# Nanobody replacements against a Mycobacteriaceae TIR domain-containing protein

Target, a TIR domain-containing protein from Mycobacteriaceae: MARRVYFAFDYQDVFKVNQVRRAGQFVGVARSGFLDASQWEKLKLLDRAVIKRTIDTSLINTSVTVVVVGARTASREWVRYELDASIARGNGLLGVYLPGESGHPKPSALERVGAPLFNFDSQRFATWVETAALRAGRL

Starting nanobody (numbered sequentially, not by an antibody scheme): QVQLQESGGGLVQPGGSLRLSCAASGFPFSKYVMRWYRQAPGEEREFVAFISDDTGRKNYADSVKGRFTISRDNGKNTLYLQMNSLKPEDTAVYFCVALSFEEPPSWGQGTQVTVSS

Predicted complex (target, then binder):
């Protein structure tokens, strides 16, 4: 069975995030999918309790949360919520910069659990995801 | 350089027990997640068990739960697999595997376990 991986990211970055998630044979999950930002723009119109419930439901049956870090990612309220909820449910955590990028602010949740933030590498990414899962005790 | 050497394999009757060891060198063993895999002839490699690097958290493939126990001794840089109630379908080459974020997975050479009358 393929590993279910939750992707936390700024929806302005969704097209670059698709490069990251395709670097492995995962079932990728996100709060509003991976097509474009329009589903997130619709979700943002709902009250906060509905947004939280959508995120919490999407995290069910995932084992690893990957935050894909661009320039604004660490500052996004809902990315912060996704990472906090991931920690609370015991997911492994892993950060990668958007392909070809580096030096952006590191989400504080990664520091809190000793999780790494790497420059993206399409040949290493699947191994990093597996390691994050196993460090958290998730199969 | 990561070096892994499995031992403890052999021929055993159904219902018997074996203890596999994996001696590790060339890396900071306590920082690595360790795993056991097995491969029967003509089959793909199959996950057996893992043990985490920090808390000693463990998990097992459904086919071996309750019969196999993974453990590690960080003072001796050694990974273990206690295999009880062995069945013919446990016949395989068993490999230990070391995982970290810093390096690609490292595999041992394997040790043969044969469960037969």
């Amino acid at each position: 069975m393929a590993r279910r991986v939750y992707f936390a990211f700024d929806y302005q970055d969704v097209f670059k995030v698709n490069q990251v998630r395709r670097a492995g044979q995962f079932v990728g999950v996100a709060r509003s999918g991976f097509l474009d930002a329009s589903q997130w723009e619709k979700l943002k119109l709902l009250d906060r309790a509905v947004i939280k419930r959508t995120i919490d439901t999407s995290l069910i049956n995932t084992s690893v949360t990957v935050v894909v870090v661009g320039a604004r990612t660490a500052s996004r309220e809902w990315v912060r919520y996704e990472l906090d909820a991931s920690i609370a449910r015991g997911n492994g955590l892993l950060g990668v910069y958007l392909p070809g990028e580096s030096g952006h602010p590191k989400p504080s949740a990664l520091e809190r659990v000793g999780a790494p933030l790497f420059n993206f590498d399409s040949q290493r990414f699947a191994t990093w995801v597996e390691t994050a899962a196993l460090r958290a005790g998730r199969l | 350089q990561v070096q892994l050497q499995e031992s403890g394999g052999g021929l055993v009757q159904p219902g018997g027990s074996l203890r596999l060891s994996c001696a590790a060198s060339g890396f900071p063993f306590s920082k690595y997640v360790m795993r056991w895999y097995r491969q029967a002839p003509g089959e793909e490699r199959e996950f057996v068990a893992f043990i985490s690097d920090d808390t000693g958290r463990k998990n097992y493939a459904d086919s071996v739960k309750g019969r196999f126990t993974i453990s590690r001794d960080n003072g001796k840089n050694t990974l273990y697999l206690q295999m009880n109630s062995l069945k013919p379908e446990d016949t395989a080459v068993y490999f230990c595997v070391a995982l970290s974020f810093e390096e690609p997975p490292s595999w041992g050479q394997g040790t043969q376990v044969t469960v037969s009358s």

All structures and binding changes here are computational predictions, not experimental observations.

## F29->L + D53->E + F101->Y + E102->R

This mutant ranked better than the starting design and became the reference. The start had no reliable pose, whereas the mutant settled on a defined site. In CDR3, Y101 lay against target P116, F118, W128, T131, A132 and R135 and hydrogen-bonded to the backbone of W128, while R102 made a backbone hydrogen bond with target R124. E53 in CDR2 formed a salt bridge with target R135, and L29 in CDR1 made no lasting contact.

An aromatic ring suits such a largely nonpolar patch, and an acid complements arginine, but no single replacement could be credited.

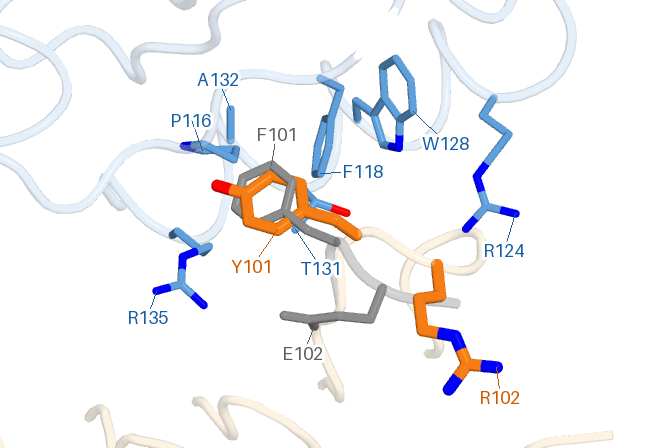
F101->Y and E102->R by target P116, F118, R124, W128, T131, A132 and R135, with old side chains gray, new ones orange and target residues blue. Each close-up shows one of several predicted models, with close polar atoms joined by dashes; the text goes by what most predictions agree on, which may be fewer bonds.

## Y101->G

Glycine here ranked far worse than the reference. Y101 had covered the target patch around P116, F118 and W128, and without it the nanobody had no dependable placement. The ring probably served as an anchor, though glycine may also have loosened CDR3.

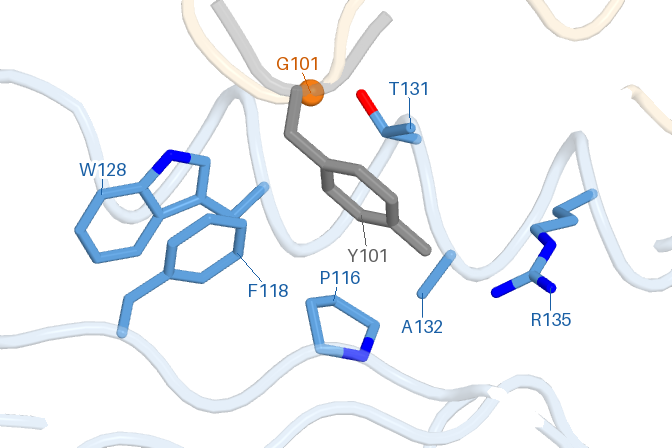
Y101->G beside target P116, F118, W128, T131, A132 and R135.

## V33->A

The alanine mutant ranked far better and took over as the reference. Both valine and alanine at this CDR1 position only grazed target R135. Nearby, binder R35 shifted its packing from target L134 to G137. A smaller side chain may have let its neighbors settle, but the contacts did not explain so large a gain.

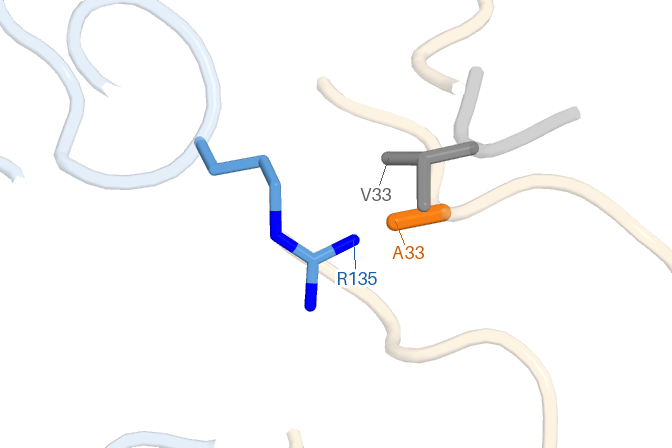
V33->A next to target R135.

## V97->L + L99->A + S100->I + Y101->F

Together, these CDR3 replacements ranked far worse. No trustworthy pose remained. In the reference, V97 and S100 had only brushed target L134 and T131, respectively, while L99 rested on target L134 and R135 and Y101 hydrogen-bonded to R135. Shortening the leucine and removing the tyrosine hydroxyl were both plausible costs, but this mutant could not separate them from the added bulk at 97 and 100.

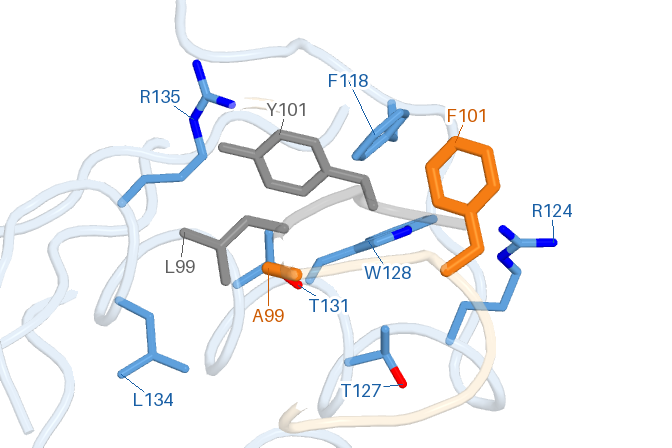
Y101->F and L99->A laid onto the reference pose, with target F118, R124, T127, W128, T131, L134 and R135.

## P105->F

Phenylalanine ranked far worse than proline. P105 in CDR3 had sat against E130 and L134 on a target helix, and the mutant could not be placed with confidence. Proline offers a compact nonpolar surface and restricts the backbone, so the loop may have lost a shape it needed.

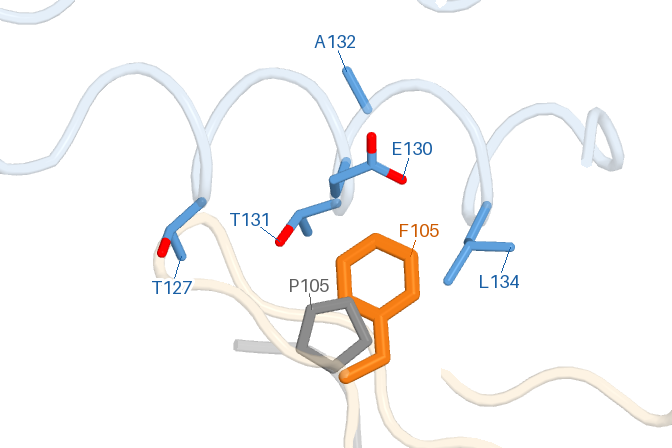
P105->F laid onto the reference pose, near target T127, E130, T131, A132 and L134.

## R57->W

This CDR2 mutant also ranked far worse. R57 had made only slight contact with target V113, yet tryptophan left the pose unresolved. A rigid, bulky ring might fit this edge of the site less easily than a flexible arginine, although that light contact hardly accounted for the loss.

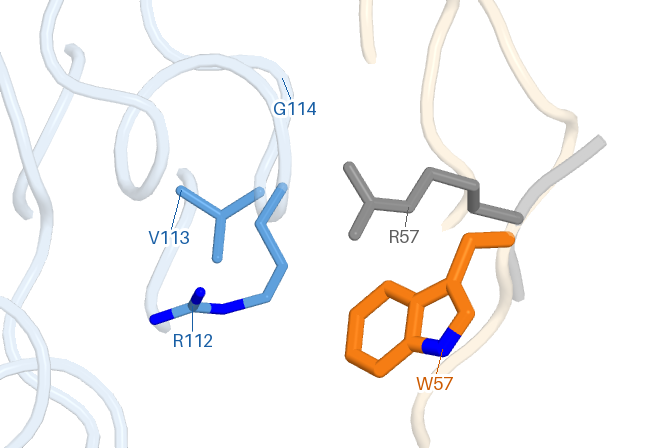
R57->W near target R112, V113 and G114.

## S100->R

With arginine at 100, the design ranked far worse. It kept a pose, and R100 skimmed target T131 much as serine had. Elsewhere, binder P104 gained packing on target T127, but binder F47 lost target G137 and binder P105 lost target E130. The long, charged side chain found no new partner and may have nudged the nanobody out of its fit.

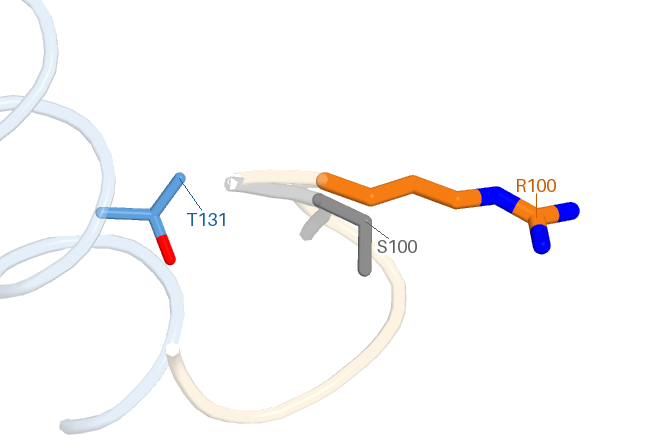
S100->R beside target T131.

## P105->V

Valine at 105 ranked far worse than the reference. The packing of proline on target E130 and L134 again gave way to an uncertain pose. Valine is close to proline in size, so excess bulk could not explain both this result and the phenylalanine one. The backbone constraint of proline seemed the likelier requirement.

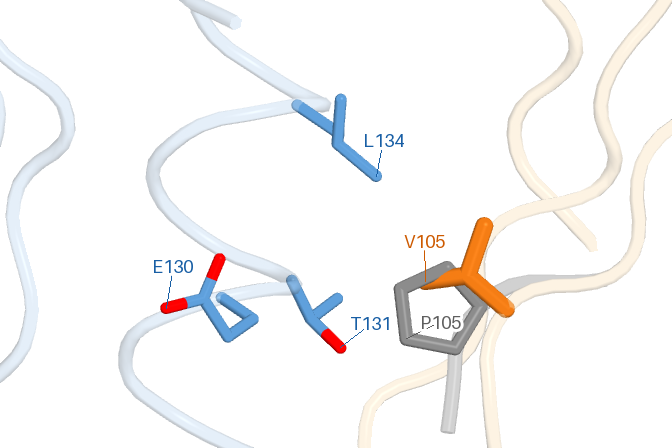
P105->V with target E130, T131 and L134.

## A33->G + F50->L + E103->D + P104->D

This combination ranked worse. G33 lost the faint contact alanine had with target R135, while L50 in CDR2 grazed that arginine as phenylalanine had. In CDR3, D103 stayed lightly against target T127 and T131 and also brushed R124, and D104 turned a slight contact with T127 into a hydrogen bond.

Binder Y37 gained a hydrogen bond to the target R138 backbone. However, binder R35 moved close to the like-charged target R135, and binder R35, P105 and W107 lost their packing on target G137, E130 and L139, respectively. The new hydrogen bonds apparently did not compensate, though no one replacement could be blamed.

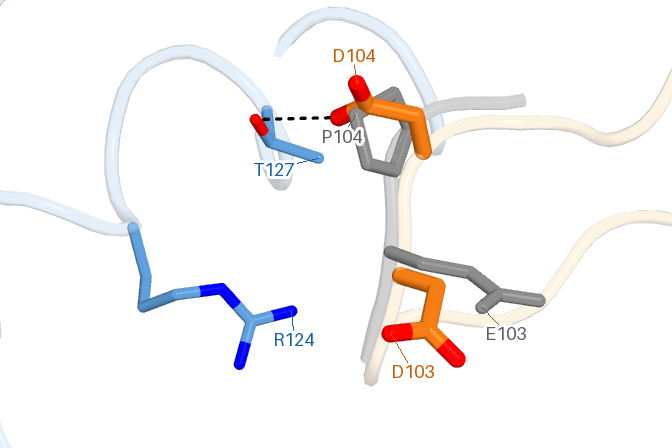
E103->D and P104->D near target R124 and T127.

## L99->V

Shortening this leucine gave a mutant that ranked far worse. L99 had packed against target L134 and R135, and valine yielded no reliable pose. Valine is also hydrophobic, but it is shorter and branches nearer the backbone, so reach and shape probably mattered. The earlier combination containing A99 fitted that reading.

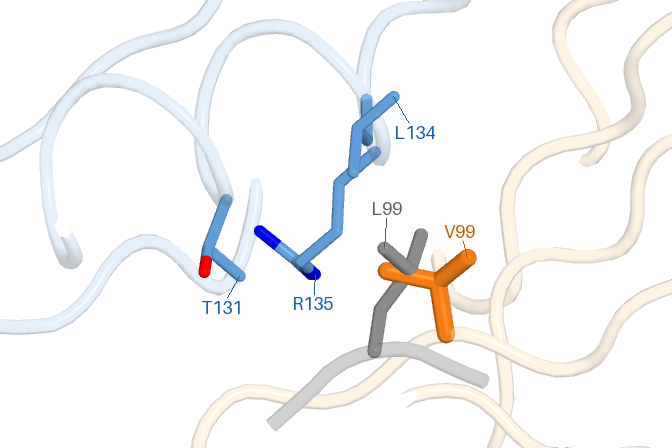
L99->V by target T131, L134 and R135.

## R35->D

The charge reversal ranked far worse. Binder R35 in CDR1 had hydrogen-bonded to the backbone of target L134 and R135 and lain against G137. With aspartate, the placement became uncertain. Backbone carbonyls at the end of a helix carry partial negative charge, so they may have disfavored a nearby carboxylate despite the positive target R135.

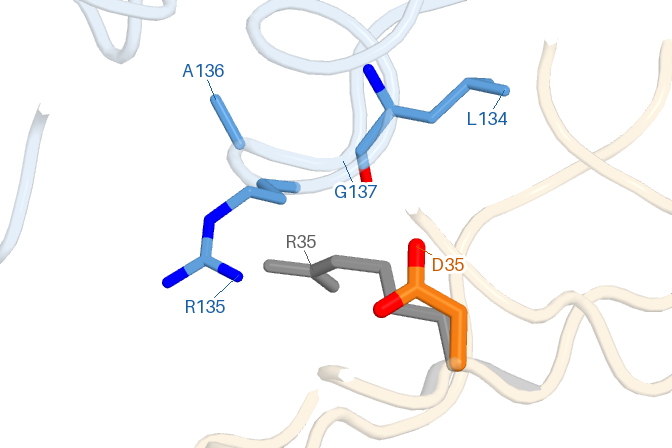
R35->D laid onto the reference pose, with target L134, R135, A136 and G137.

## Y101->F

On its own, this replacement ranked worse. F101 kept the same packing partners and the backbone hydrogen bond with target W128, and binder P104 gained packing on target T127. Lost were the hydrogen bond to target R135 and the backbone hydrogen bond with target R124.

Since the penalty was milder than with glycine, the ring appeared to do most of the work, with the hydroxyl adding to it. This replacement alone also fell short of explaining the large loss in the earlier CDR3 combination.

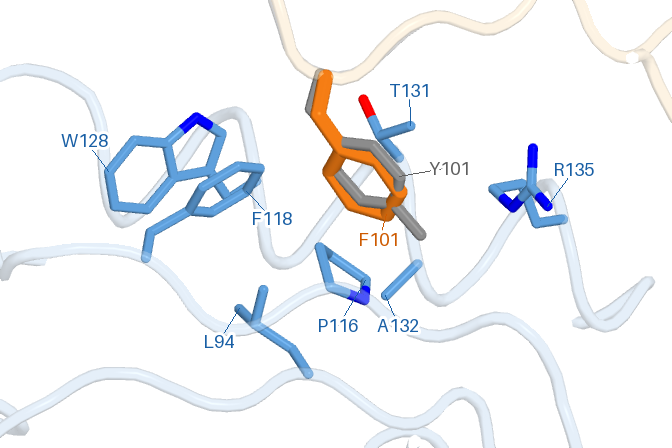
Y101->F among target L94, P116, F118, W128, T131, A132 and R135.

## R35->K + S100->Y + R102->Q + P104->G

The combined mutant ranked far worse and had no dependable pose. In the reference, R35 had bonded to the backbone of target L134 and R135, R102 had made a backbone hydrogen bond with target R124, and S100 and P104 had lightly met target T131 and T127. Bulk at 100 echoed the arginine mutant, and glycine may have made CDR3 floppier, but the individual effects were unknown.

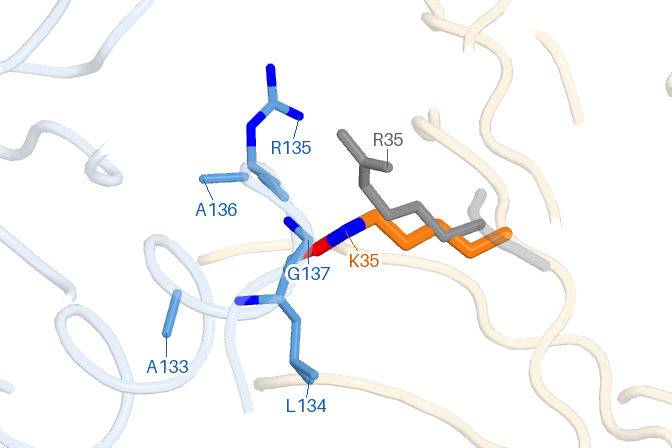
R35->K beside target A133, L134, R135, A136 and G137.

## R35->G

Glycine at 35 ranked better, and this mutant became the reference. It gave up the arginine's hydrogen bonds to the backbone of target L134 and R135 and its packing on G137, and made no persistent contact in their place.

The contacts alone therefore did not explain the gain. One possibility was that confining a charged side chain here cost more than its interactions returned. That would fit glycine ranking above arginine, aspartate and the lysine-containing combination, and it suggested that aspartate had done harm beyond removing the arginine.

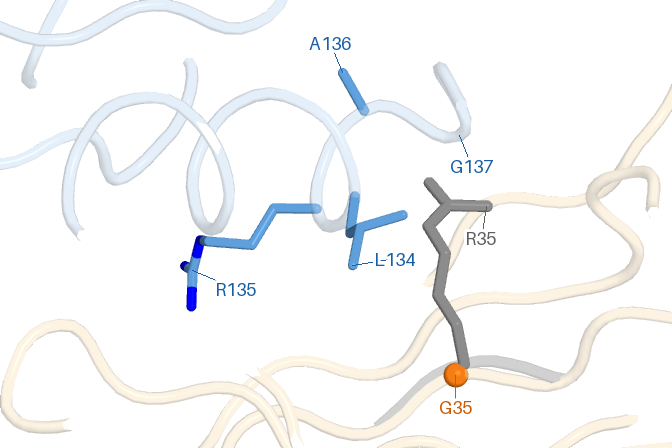
R35->G with target L134, R135, A136 and G137.

## Y101->S

Against the G35 reference, serine ranked far worse. S101 retained contact with target F118 and the backbone hydrogen bond with W128, but lost packing on target P116, W128, T131 and R135, along with the hydrogen bond to R135. Binder R102 also came close to the like-charged target R124. A hydroxyl on so short a side chain apparently could not stand in for tyrosine.

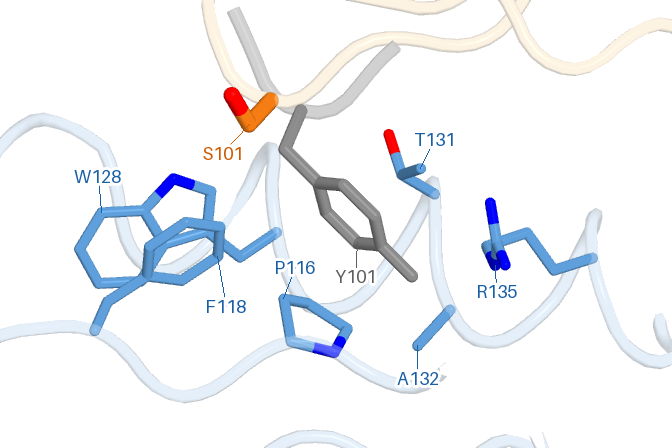
Y101->S among target P116, F118, W128, T131, A132 and R135.

## Y101->P

Proline likewise ranked far worse than tyrosine. Like serine, it kept only the packing on target F118 and the backbone hydrogen bond with W128, and binder R102 again approached target R124. Similar results from a polar and a nonpolar small residue pointed to the missing aromatic surface as the main problem.

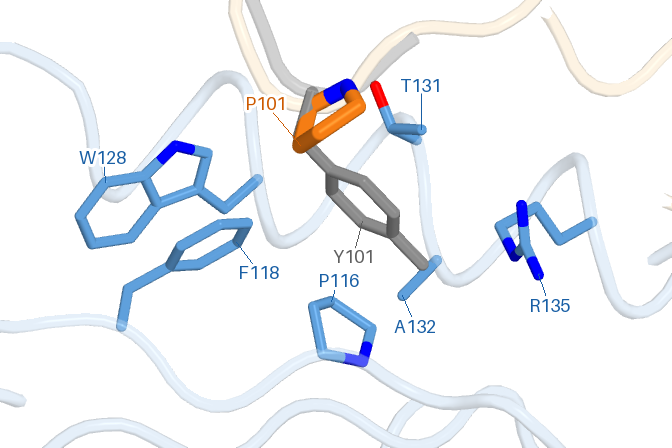
Y101->P against target P116, F118, W128, T131, A132 and R135.

## The resulting design

The best design carried F29->L + V33->A + R35->G + D53->E + F101->Y + E102->R. It ranked far better than the start and had a confidently predicted interface.

Final sequence: QVQLQESGGGLVQPGGSLRLSCAASGFPLSKYAMGWYRQAPGEEREFVAFISEDTGRKNYADSVKGRFTISRDNGKNTLYLQMNSLKPEDTAVYFCVALSYREPPSWGQGTQVTVSS

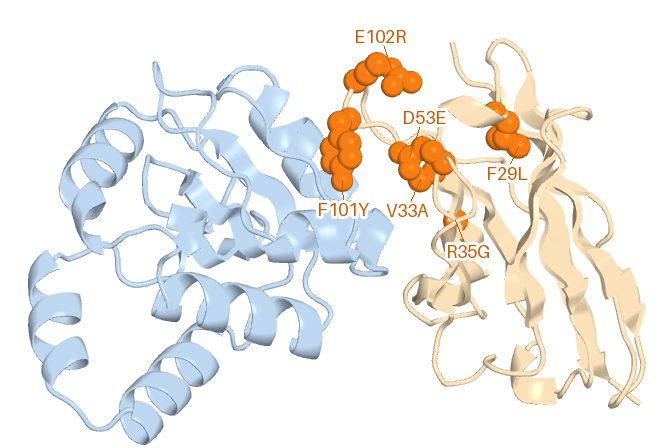
The whole final complex, with the target pale blue, the binder pale orange and side chains that differ from the start as orange spheres.

## What the predictions favor against this target

The predictions favored an aromatic anchor at binder 101, preferably tyrosine, covering target P116, F118, W128 and T131 and hydrogen-bonding to R135. Target L134 was a second nonpolar center, met by binder L99, P105 and the framework residues Y37 and W107. Leucine at 99 and proline at 105 outranked every alternative tried. Binder Y37 also bonded to the L134 backbone and, with F47 and R45, covered target G137 and L139.

Around these centers, binder F50 packed on target R135, E53 paired with its charge, and R102 made a backbone hydrogen bond with target R124, though none was tested alone. Binder R57 ended up against target V113, hydrogen-bonded to the R112 backbone, and was preferred over tryptophan.

Small residues were favored at binder 33 (alanine), 35 (glycine) and 100 (serine). The changes to avoid, on these predictions, were losing the ring at 101, shortening L99, replacing P105, adding bulk at 57 or 100, and putting an acid at 35.